# Side-chain changes in a nanobody designed against a Brevibacillus NUDIX hydrolase

The target is a NUDIX hydrolase from Brevibacillus, possibly a single domain of the protein.

Target sequence: MELLHVNVAYVLLYDPDADKVLMVQNEEHWSLPGGKREAGELLCDAAKREAMEETGLSVQVGQIVHVSEKVIGREFATFVTFMGEIVGGELGTTDSEIQASGKALPKQKS

Its binding site is formed mainly by strands and adjoining loops, with a helix contributing E54. It combines nonpolar residues (V8, I72, F79) with charged ones (K36, R74, E75, E97).

The binder is a 119-residue nanobody, numbered sequentially along its chain rather than by an antibody scheme.

Starting sequence: EVQLVESGGGLVQPGGSLRLSCAASGRTARIDAVGWFRQAPGQEREFVALINWDGGSTDYSDSAKGRFTISRDNAKNTVYLQMNSLKPEDTGVYFCAAFIIKLPSWSYWGQGTQVTVSS

A model of the two together, with the target as the first chain:
Amino acid sequence: MELLHVNVAYVLLYDPDADKVLMVQNEEHWSLPGGKREAGELLCDAAKREAMEETGLSVQVGQIVHVSEKVIGREFATFVTFMGEIVGGELGTTDSEIQASGKALPKQKS
Amino acid sequence: EVQLVESGGGLVQPGGSLRLSCAASGRTARIDAVGWFRQAPGQEREFVALINWDGGSTDYSDSAKGRFTISRDNAKNTVYLQMNSLKPEDTGVYFCAAFIIKLPSWSYWGQGTQVTVSS
Repeated sequence: MELLHVNVAYVLLYDPDADKVLMVQNEEHWSLPGGKREAGELLCDAAKREAMEETGLSVQVGQIVHVSEKVIGREFATFVTFMGEIVGGELGTTDSEIQASGKALPKQKS
Repeated sequence: EVQLVESGGGLVQPGGSLRLSCAASGRTARIDAVGWFRQAPGQEREFVALINWDGGSTDYSDSAKGRFTISRDNAKNTVYLQMNSLKPEDTGVYFCAAFIIKLPSWSYWGQGTQVTVSS
């Protein structure tokens, strides 16, 4: 049996003045902007493309700040989060089922 | 919005067969996989089988291997679970669910269809 490899890229867009992270909502589910890498794309390019599609913002991506893995069925999935910077665009989405909003960072408590 | 509707459940004798259907509608392009889960009374919902939306690759729980086959009709956005050699322990409510990998989460669920295997 052969495992398939799938890659998902996210971008972390942090506003230090507001202490908020930009999140997107699909129905009742919030996530960072991001999605599955398409054929011929680098992960960083997938993150930029998904940010534009989901938020209307042009971003540059920097360092990777989180990586996780999960086996889903027979697929080996890798999730990569990049630190990003907004470099243009206006907040909005072309997807009628996706909303974007700044969210306060949760405070980590033990 | 994705809606999932199961059908095909019923009462069957041990050793019999059933085919469950899961009709997907709405924004189905967001789906990365569809799976079947089952829940017996007093038990946690358990994974049965899945099929990846793009490539059609499949996976099964140990209890389903060799007896159940998951498949997809691309033209109808319908996923099937063919269940053969049914046993009383297969009794439960069967749910289909859609997986959204970017979350990652089984984010959309049907209401379920009852399968009862008894003599």

The structures and binding effects described here are a model's estimates, and none has been measured. Each variant is compared with the baseline, the best design up to that point. Residues belong to the binder unless identified as the target's.

## 1. Positions 32 and 99

The changes are D to T at position 32 (CDR1) and F to G at position 99 (CDR3). D32 forms a salt bridge with target K36, and F99 rests against target I72. Predicted binding is reduced, and the model cannot place the variant reliably. Glycine removes the ring and adds flexibility while threonine removes the charge, so either could be responsible.

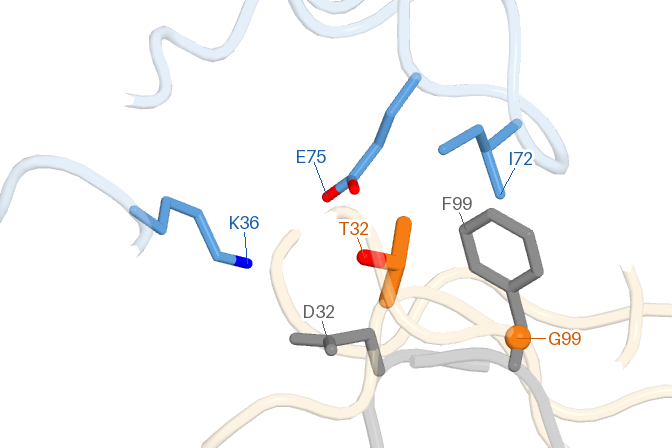
D to T at position 32 and F to G at position 99 with target K36, I72 and E75, showing old side chains in gray, new ones in orange and target residues in blue. These views use one predicted model apiece and draw its polar contacts as dashes; the discussion ignores those that don't recur across predictions.

## 2. Position 59

This variant changes D to Y at position 59 (CDR2), where the aspartate lies against target R74 and forms a salt bridge with it. The change is predicted to be deleterious. No dependable complex emerges. Tyrosine removes the charge and may be too bulky for this spot.

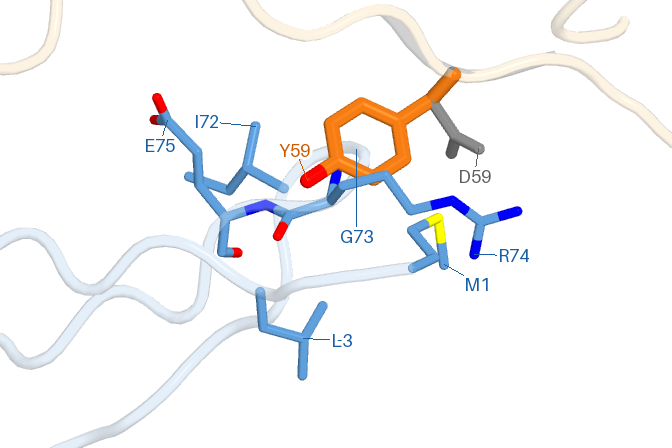
D to Y at position 59, overlaid on the baseline pose, with target I72, G73, R74 and E75.

## 3. Positions 30 and 107

The changes are R to K at position 30 (CDR1) and S to K at position 107 (CDR3). R30 only grazes target N26, D95 and I98, as S107 does target H29. The variant underperforms in silico, and its placement is uncertain. Such faint original contacts do not explain the loss.

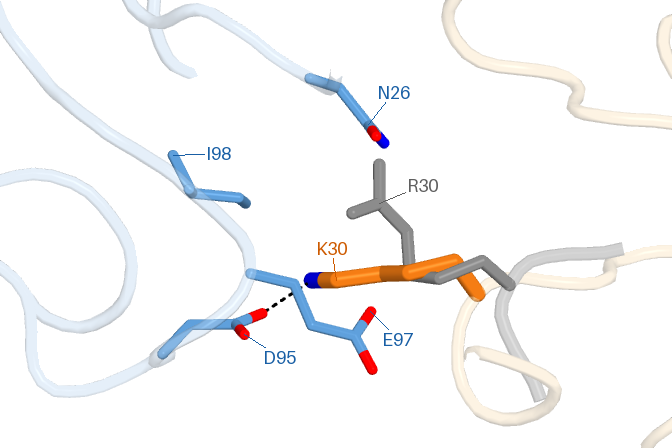
R to K at position 30 with target N26, D95, E97 and I98.

## 4. Positions 27 and 59

R to N at position 27 (CDR1) accompanies D to Y at position 59. R27 forms salt bridges with target D95 and E97, and D59 with target R74. Predicted binding is reduced, with no well-defined pose. Since the tyrosine is unfavorable alone, the effect of asparagine remains unknown.

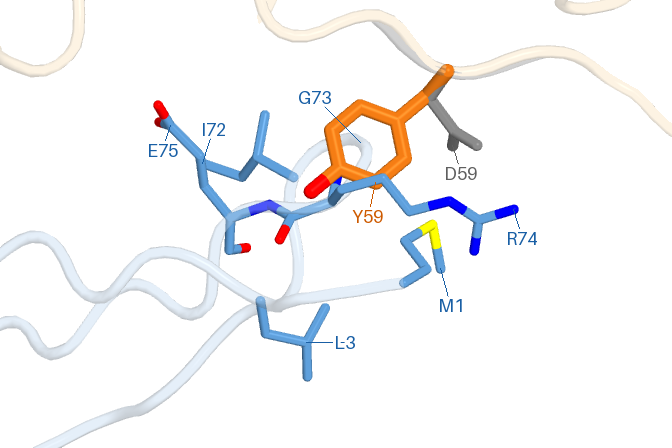
D to Y at position 59, superimposed on the baseline pose, with target G73, R74 and E75.

## 5. Positions 27 and 59

The same charge-paired residues now change from R to Y at position 27 and from D to Q at position 59. The combination is predicted to be deleterious, and the binding mode is unresolved. Losing ion pairs with both the target's acidic loop and its R74 may contribute, but neither change is isolated.

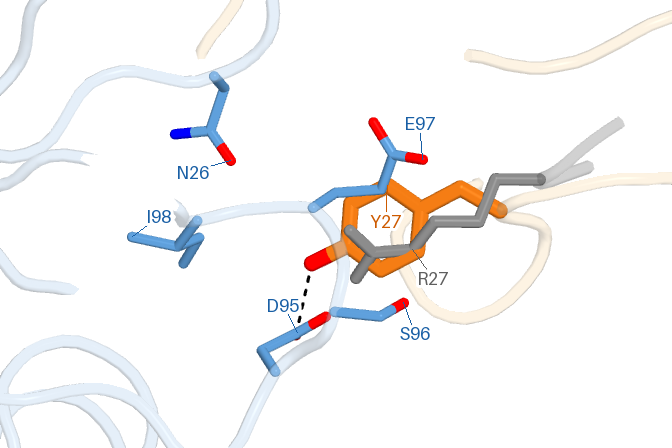
R to Y at position 27 with target N26, D95, S96 and E97.

## 6. Positions 30 and 31

This variant carries R to H at position 30 and I to F at position 31, both in CDR1. R30 sits at the fringe of target N26, D95 and I98, while I31 makes no lasting target contact. The variant outperforms in silico and becomes the baseline.

The binder repositions, with H30 against target E27 and F31 still lacking a stable contact. R27 gains a salt bridge with target E27 and loses the one with target D95. Framework F47 reaches target G73, and E1 loses its backbone hydrogen bond to target E97. A reshaped CDR1 may underlie the gain, which cannot be assigned to either change.

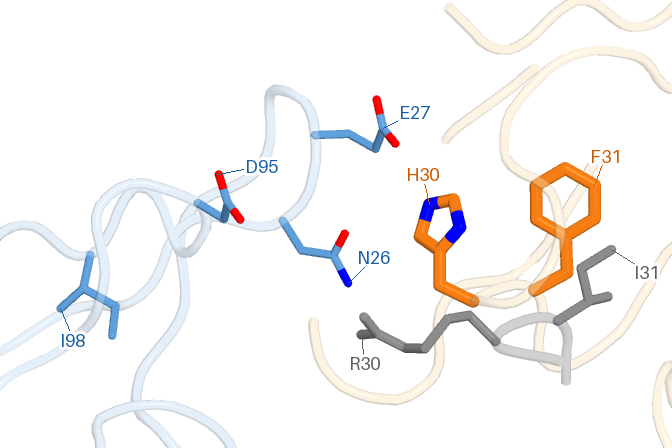
R to H at position 30 and I to F at position 31 with target N26, E27, D95 and I98.

## 7. Positions 101 and 107

CDR3 receives I to Y at position 101 and S to L at position 107. I101 nestles among target V6, V8, K36, I72 and F79, whereas S107 merely brushes target H29. Predicted binding is sharply reduced, and no credible pose is found. Tyrosine may be too large and polar for the mostly nonpolar pocket, although the leucine could also contribute.

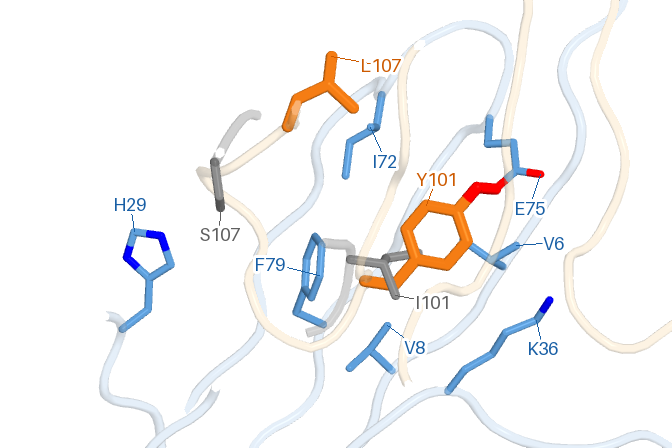
I to Y at position 101 and S to L at position 107 with target V6, V8, H29, K36, I72 and F79.

## 8. Positions 57 and 99

The changes are S to D at position 57 (CDR2) and F to Y at position 99. S57 has no consistent partner, and F99 lies against target K70 and I72. The variant underperforms in silico and cannot be positioned with confidence. The added charge might be repelled by target E75, or the hydroxyl might fit poorly beside target I72.

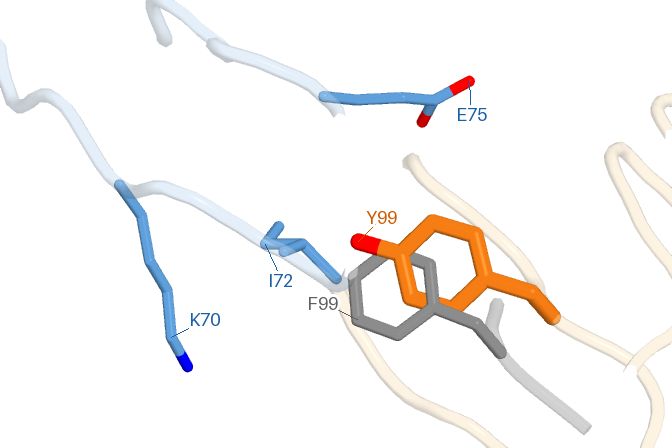
F to Y at position 99 with target K70, I72 and E75.

## 9. Position 59

D to Y at position 59 is now made on the current baseline. Here D59 touches target R74, hydrogen-bonds to its backbone and sits near the similarly charged target E75. The change is predicted to be strongly deleterious, leaving the pose undetermined. There is no salt bridge to lose this time, which points toward tyrosine's bulk as the difficulty.

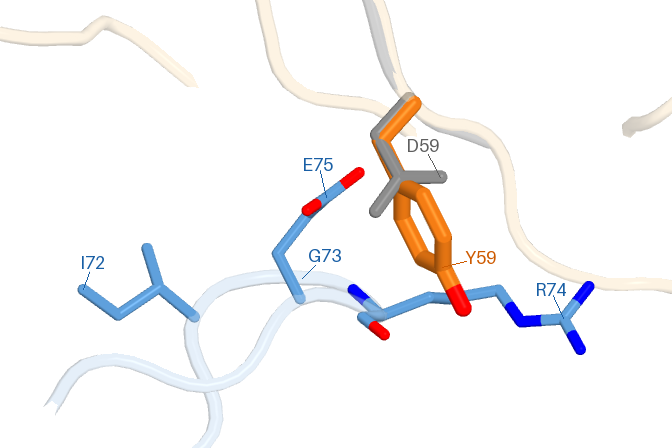
D to Y at position 59, laid over the baseline pose, with target I72, G73, R74 and E75.

## 10. Positions 57 and 104

S to L at position 57 is paired with P to Q at position 104 (CDR3). S57 lacks a regular contact, while P104 rests on target K70 and F79. Predicted binding is improved, and both changes are carried forward.

L57 now leans on target R74. Q104 retains target F79, hydrogen-bonds to target Y10 and makes a backbone hydrogen bond with target K70. As the binder reorients, L50 and N52 meet target G73 and E75 respectively, R27 and H30 leave target E27, and D32 approaches target E75. Added nonpolar contact and new hydrogen bonds could both help.

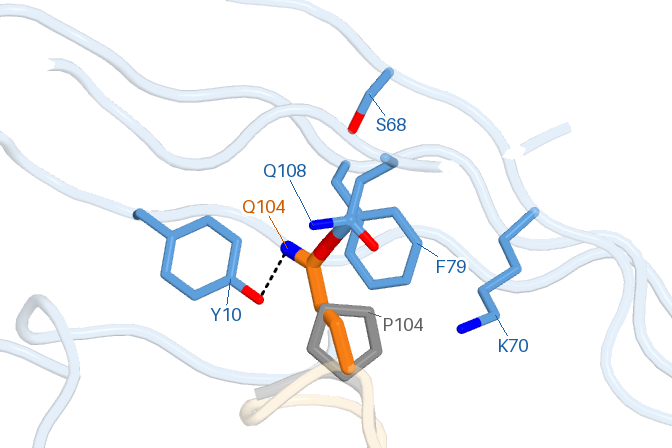
P to Q at position 104 with target Y10, S68, K70 and F79.

## 11. Position 58

The change is T to L at position 58 (CDR2), which has only marginal contact with target R74. It is predicted to be deleterious. Leucine remains just as peripheral. L57 gains target L4 and E75, but L50 loses target G73 and N52 loses target E75. The cost may be indirect, since the β-branched threonine could help maintain the shape of CDR2.

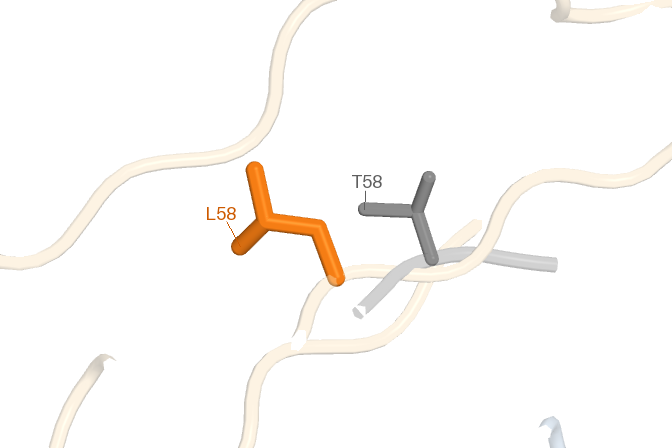
T to L at position 58, with no target residue near enough to draw.

## 12. Position 104

This variant changes Q to I at position 104, where glutamine hydrogen-bonds with target Y10 and K70 and touches target F79. It underperforms in silico by a wide margin. Isoleucine contacts target I72 and F79, but the hydrogen bonds disappear, the binder moves and F99 loses target K70. Despite some new contacts elsewhere, a nonpolar side chain apparently cannot replace the polar anchoring here.

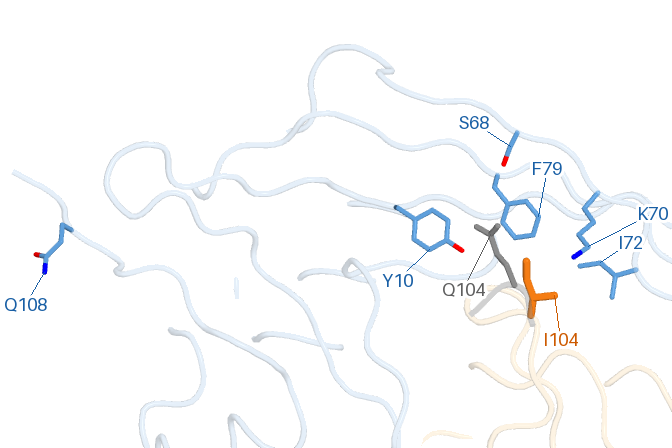
Q to I at position 104 with target Y10, K70, I72 and F79.

## 13. Positions 57 and 58

The changes are L to I at position 57 and T to R at position 58. L57 lies along target R74, which T58 scarcely reaches. Predicted binding is reduced. I57 keeps that contact and adds target L4, while R58 stays peripheral. The contacts offer no clear explanation, although this is another unfavorable variant lacking T58.

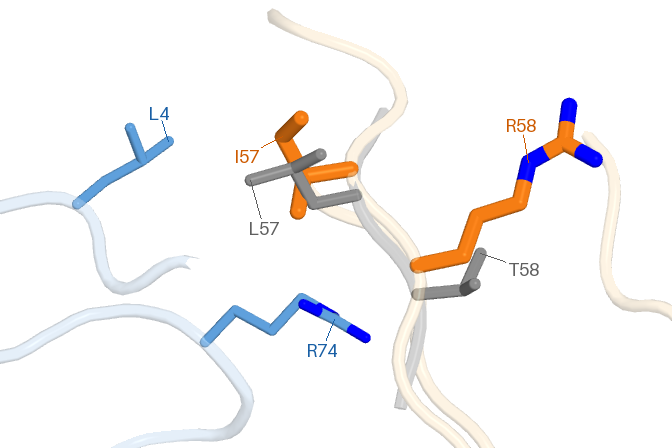
L to I at position 57 and T to R at position 58 with target L4 and R74.

## 14. Position 32

The change is D to H at position 32. The aspartate forms a salt bridge with target K36 but also sits near the negative charge of target E75. The change is predicted to be beneficial and enters the baseline.

H32 rests against target I72 and hydrogen-bonds to target E75. N52 also forms a hydrogen bond with target E75, and L57 extends to target L4 and E75. Replacing a repulsive charge with a hydrogen-bonding ring probably outweighs the lost salt bridge.

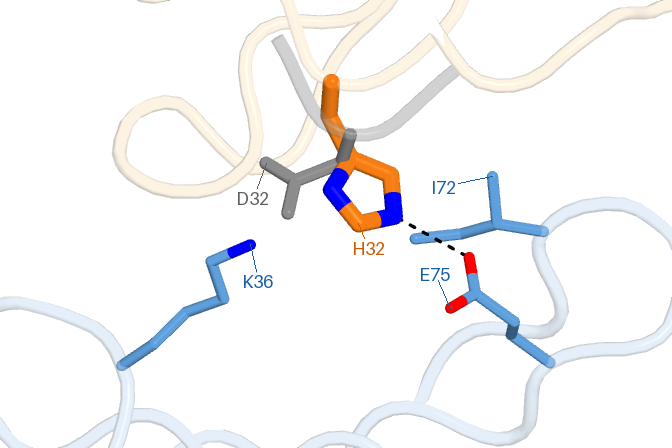
D to H at position 32 with target K36, I72 and E75.

## 15. Positions 57 and 59

L to F at position 57 accompanies D to S at position 59. L57 contacts target L4, R74 and E75, and D59 contacts target G73 and R74. The pair is predicted to be neutral, so the baseline stands. F57 preserves the leucine's contacts, S59 keeps only target G73, and R27 gains a hydrogen bond to target N26. A negative charge at position 59 seems dispensable in this context.

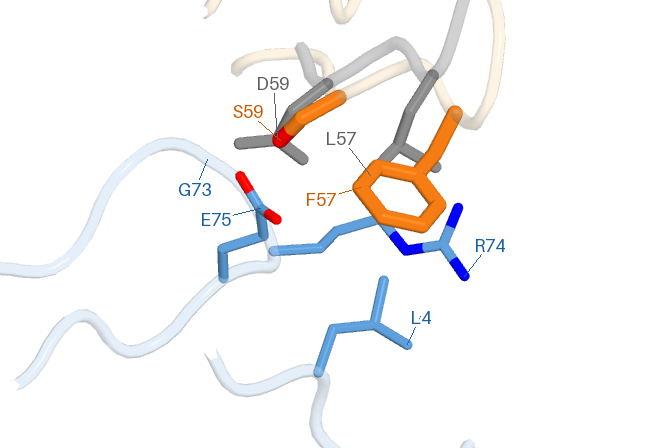
L to F at position 57 and D to S at position 59 with target L4, G73, R74 and E75.

## 16. Positions 27 and 107

The changes are R to K at position 27 and S to A at position 107. R27 forms a salt bridge with target E97, and S107 lightly touches target H29. Predicted binding is essentially unchanged, and neither is kept. K27 contacts target E97 without the salt bridge, A107 stays marginal, and E1 gains a backbone hydrogen bond to target E27. The ion pair may matter little, or the new bond may offset it.

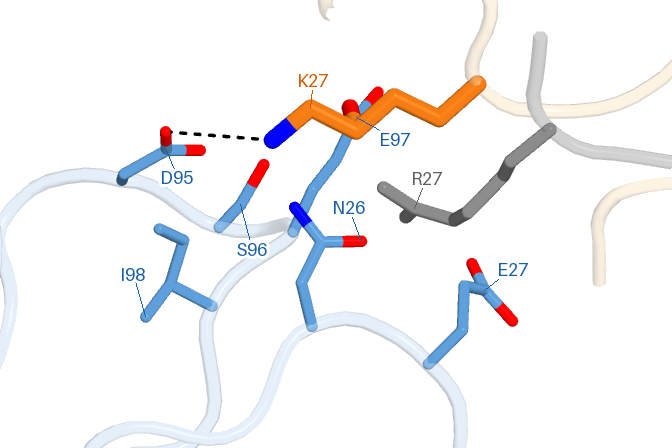
R to K at position 27 with target N26, E27, D95 and E97.

## 17. Positions 30 and 101

H to T at position 30 is combined with I to T at position 101. H30 grazes target N26 and E97, while I101 fits against target V8, K36 and F79. The variant is predicted to be strongly deleterious.

T30 remains peripheral. T101 loses target F79 and L57 loses target E75, although E1 and V2 gain backbone hydrogen bonds to target E27. A smaller, polar residue underfilling the pocket is a plausible cause, but position 30 cannot be excluded.

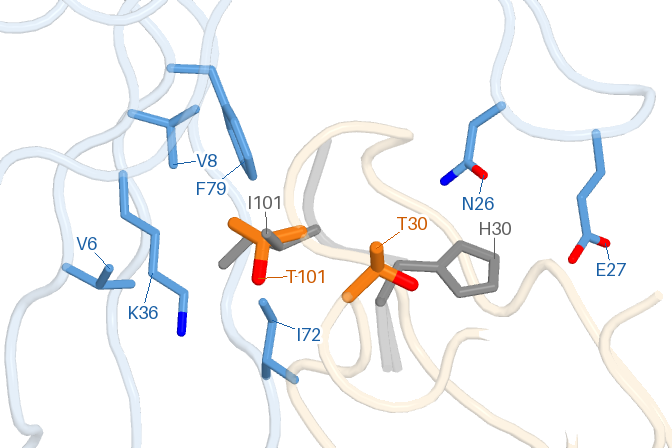
I to T at position 101 and H to T at position 30 with target V8, N26, K36 and F79.

## 18. Positions 52 and 103

The changes are N to Q at position 52 (CDR2) and L to I at position 103 (CDR3). N52 hydrogen-bonds to target E75, and L103 lies against target H29. The variant performs on a par with the baseline in silico and is not adopted. Both interactions persist, presumably because the chemistry is conserved, and S107 moves closer to target H29.

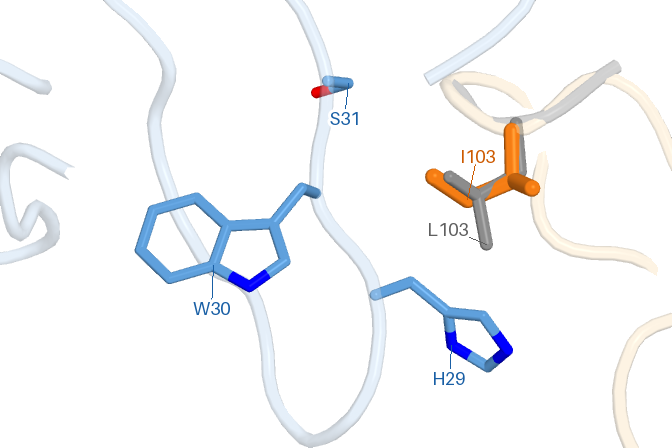
L to I at position 103 with target H29, W30 and S31.

## Final design and interface preferences

The best design is variant 14, which carries H30, F31, H32, L57 and Q104. It far outperforms the starting nanobody in silico, with a confidently modelled interface.

Final sequence: EVQLVESGGGLVQPGGSLRLSCAASGRTAHFHAVGWFRQAPGQEREFVALINWDGGLTDYSDSAKGRFTISRDNAKNTVYLQMNSLKPEDTGVYFCAAFIIKLQSWSYWGQGTQVTVSS

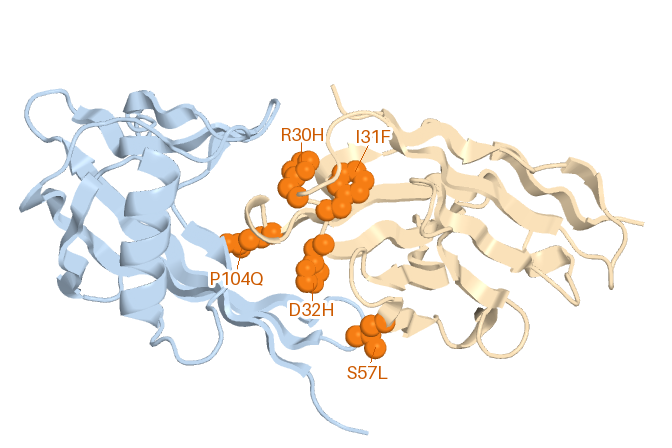
The final complex, with the target in pale blue, the binder in pale orange and side chains that differ from the start as orange spheres.

In CDR3, the predictions favor a medium-sized nonpolar residue at position 101 against target V8 and F79, and a hydrogen-bonding residue at position 104 facing target Y10. F99 covers target K70 and I72, and leucine or isoleucine suits position 103 beside target H29. K102, which is never varied, forms a salt bridge with target E54 and hydrogen bonds with target Y10 and G34.

Around target I72 to E75, the predictions favor histidine at position 32, an amide at 52, leucine or phenylalanine at 57 and a small residue at 59. They also favor keeping T58, which makes a backbone hydrogen bond with target R74 in the final model. Position 27 appears to accept arginine or lysine near target E97.

The clearest predicted liabilities are tyrosine at position 59, isoleucine at 104, leucine at 58 and, relative to histidine, aspartate at 32. Replacing F99 or I101 also looks unfavorable, although that evidence comes only from paired changes.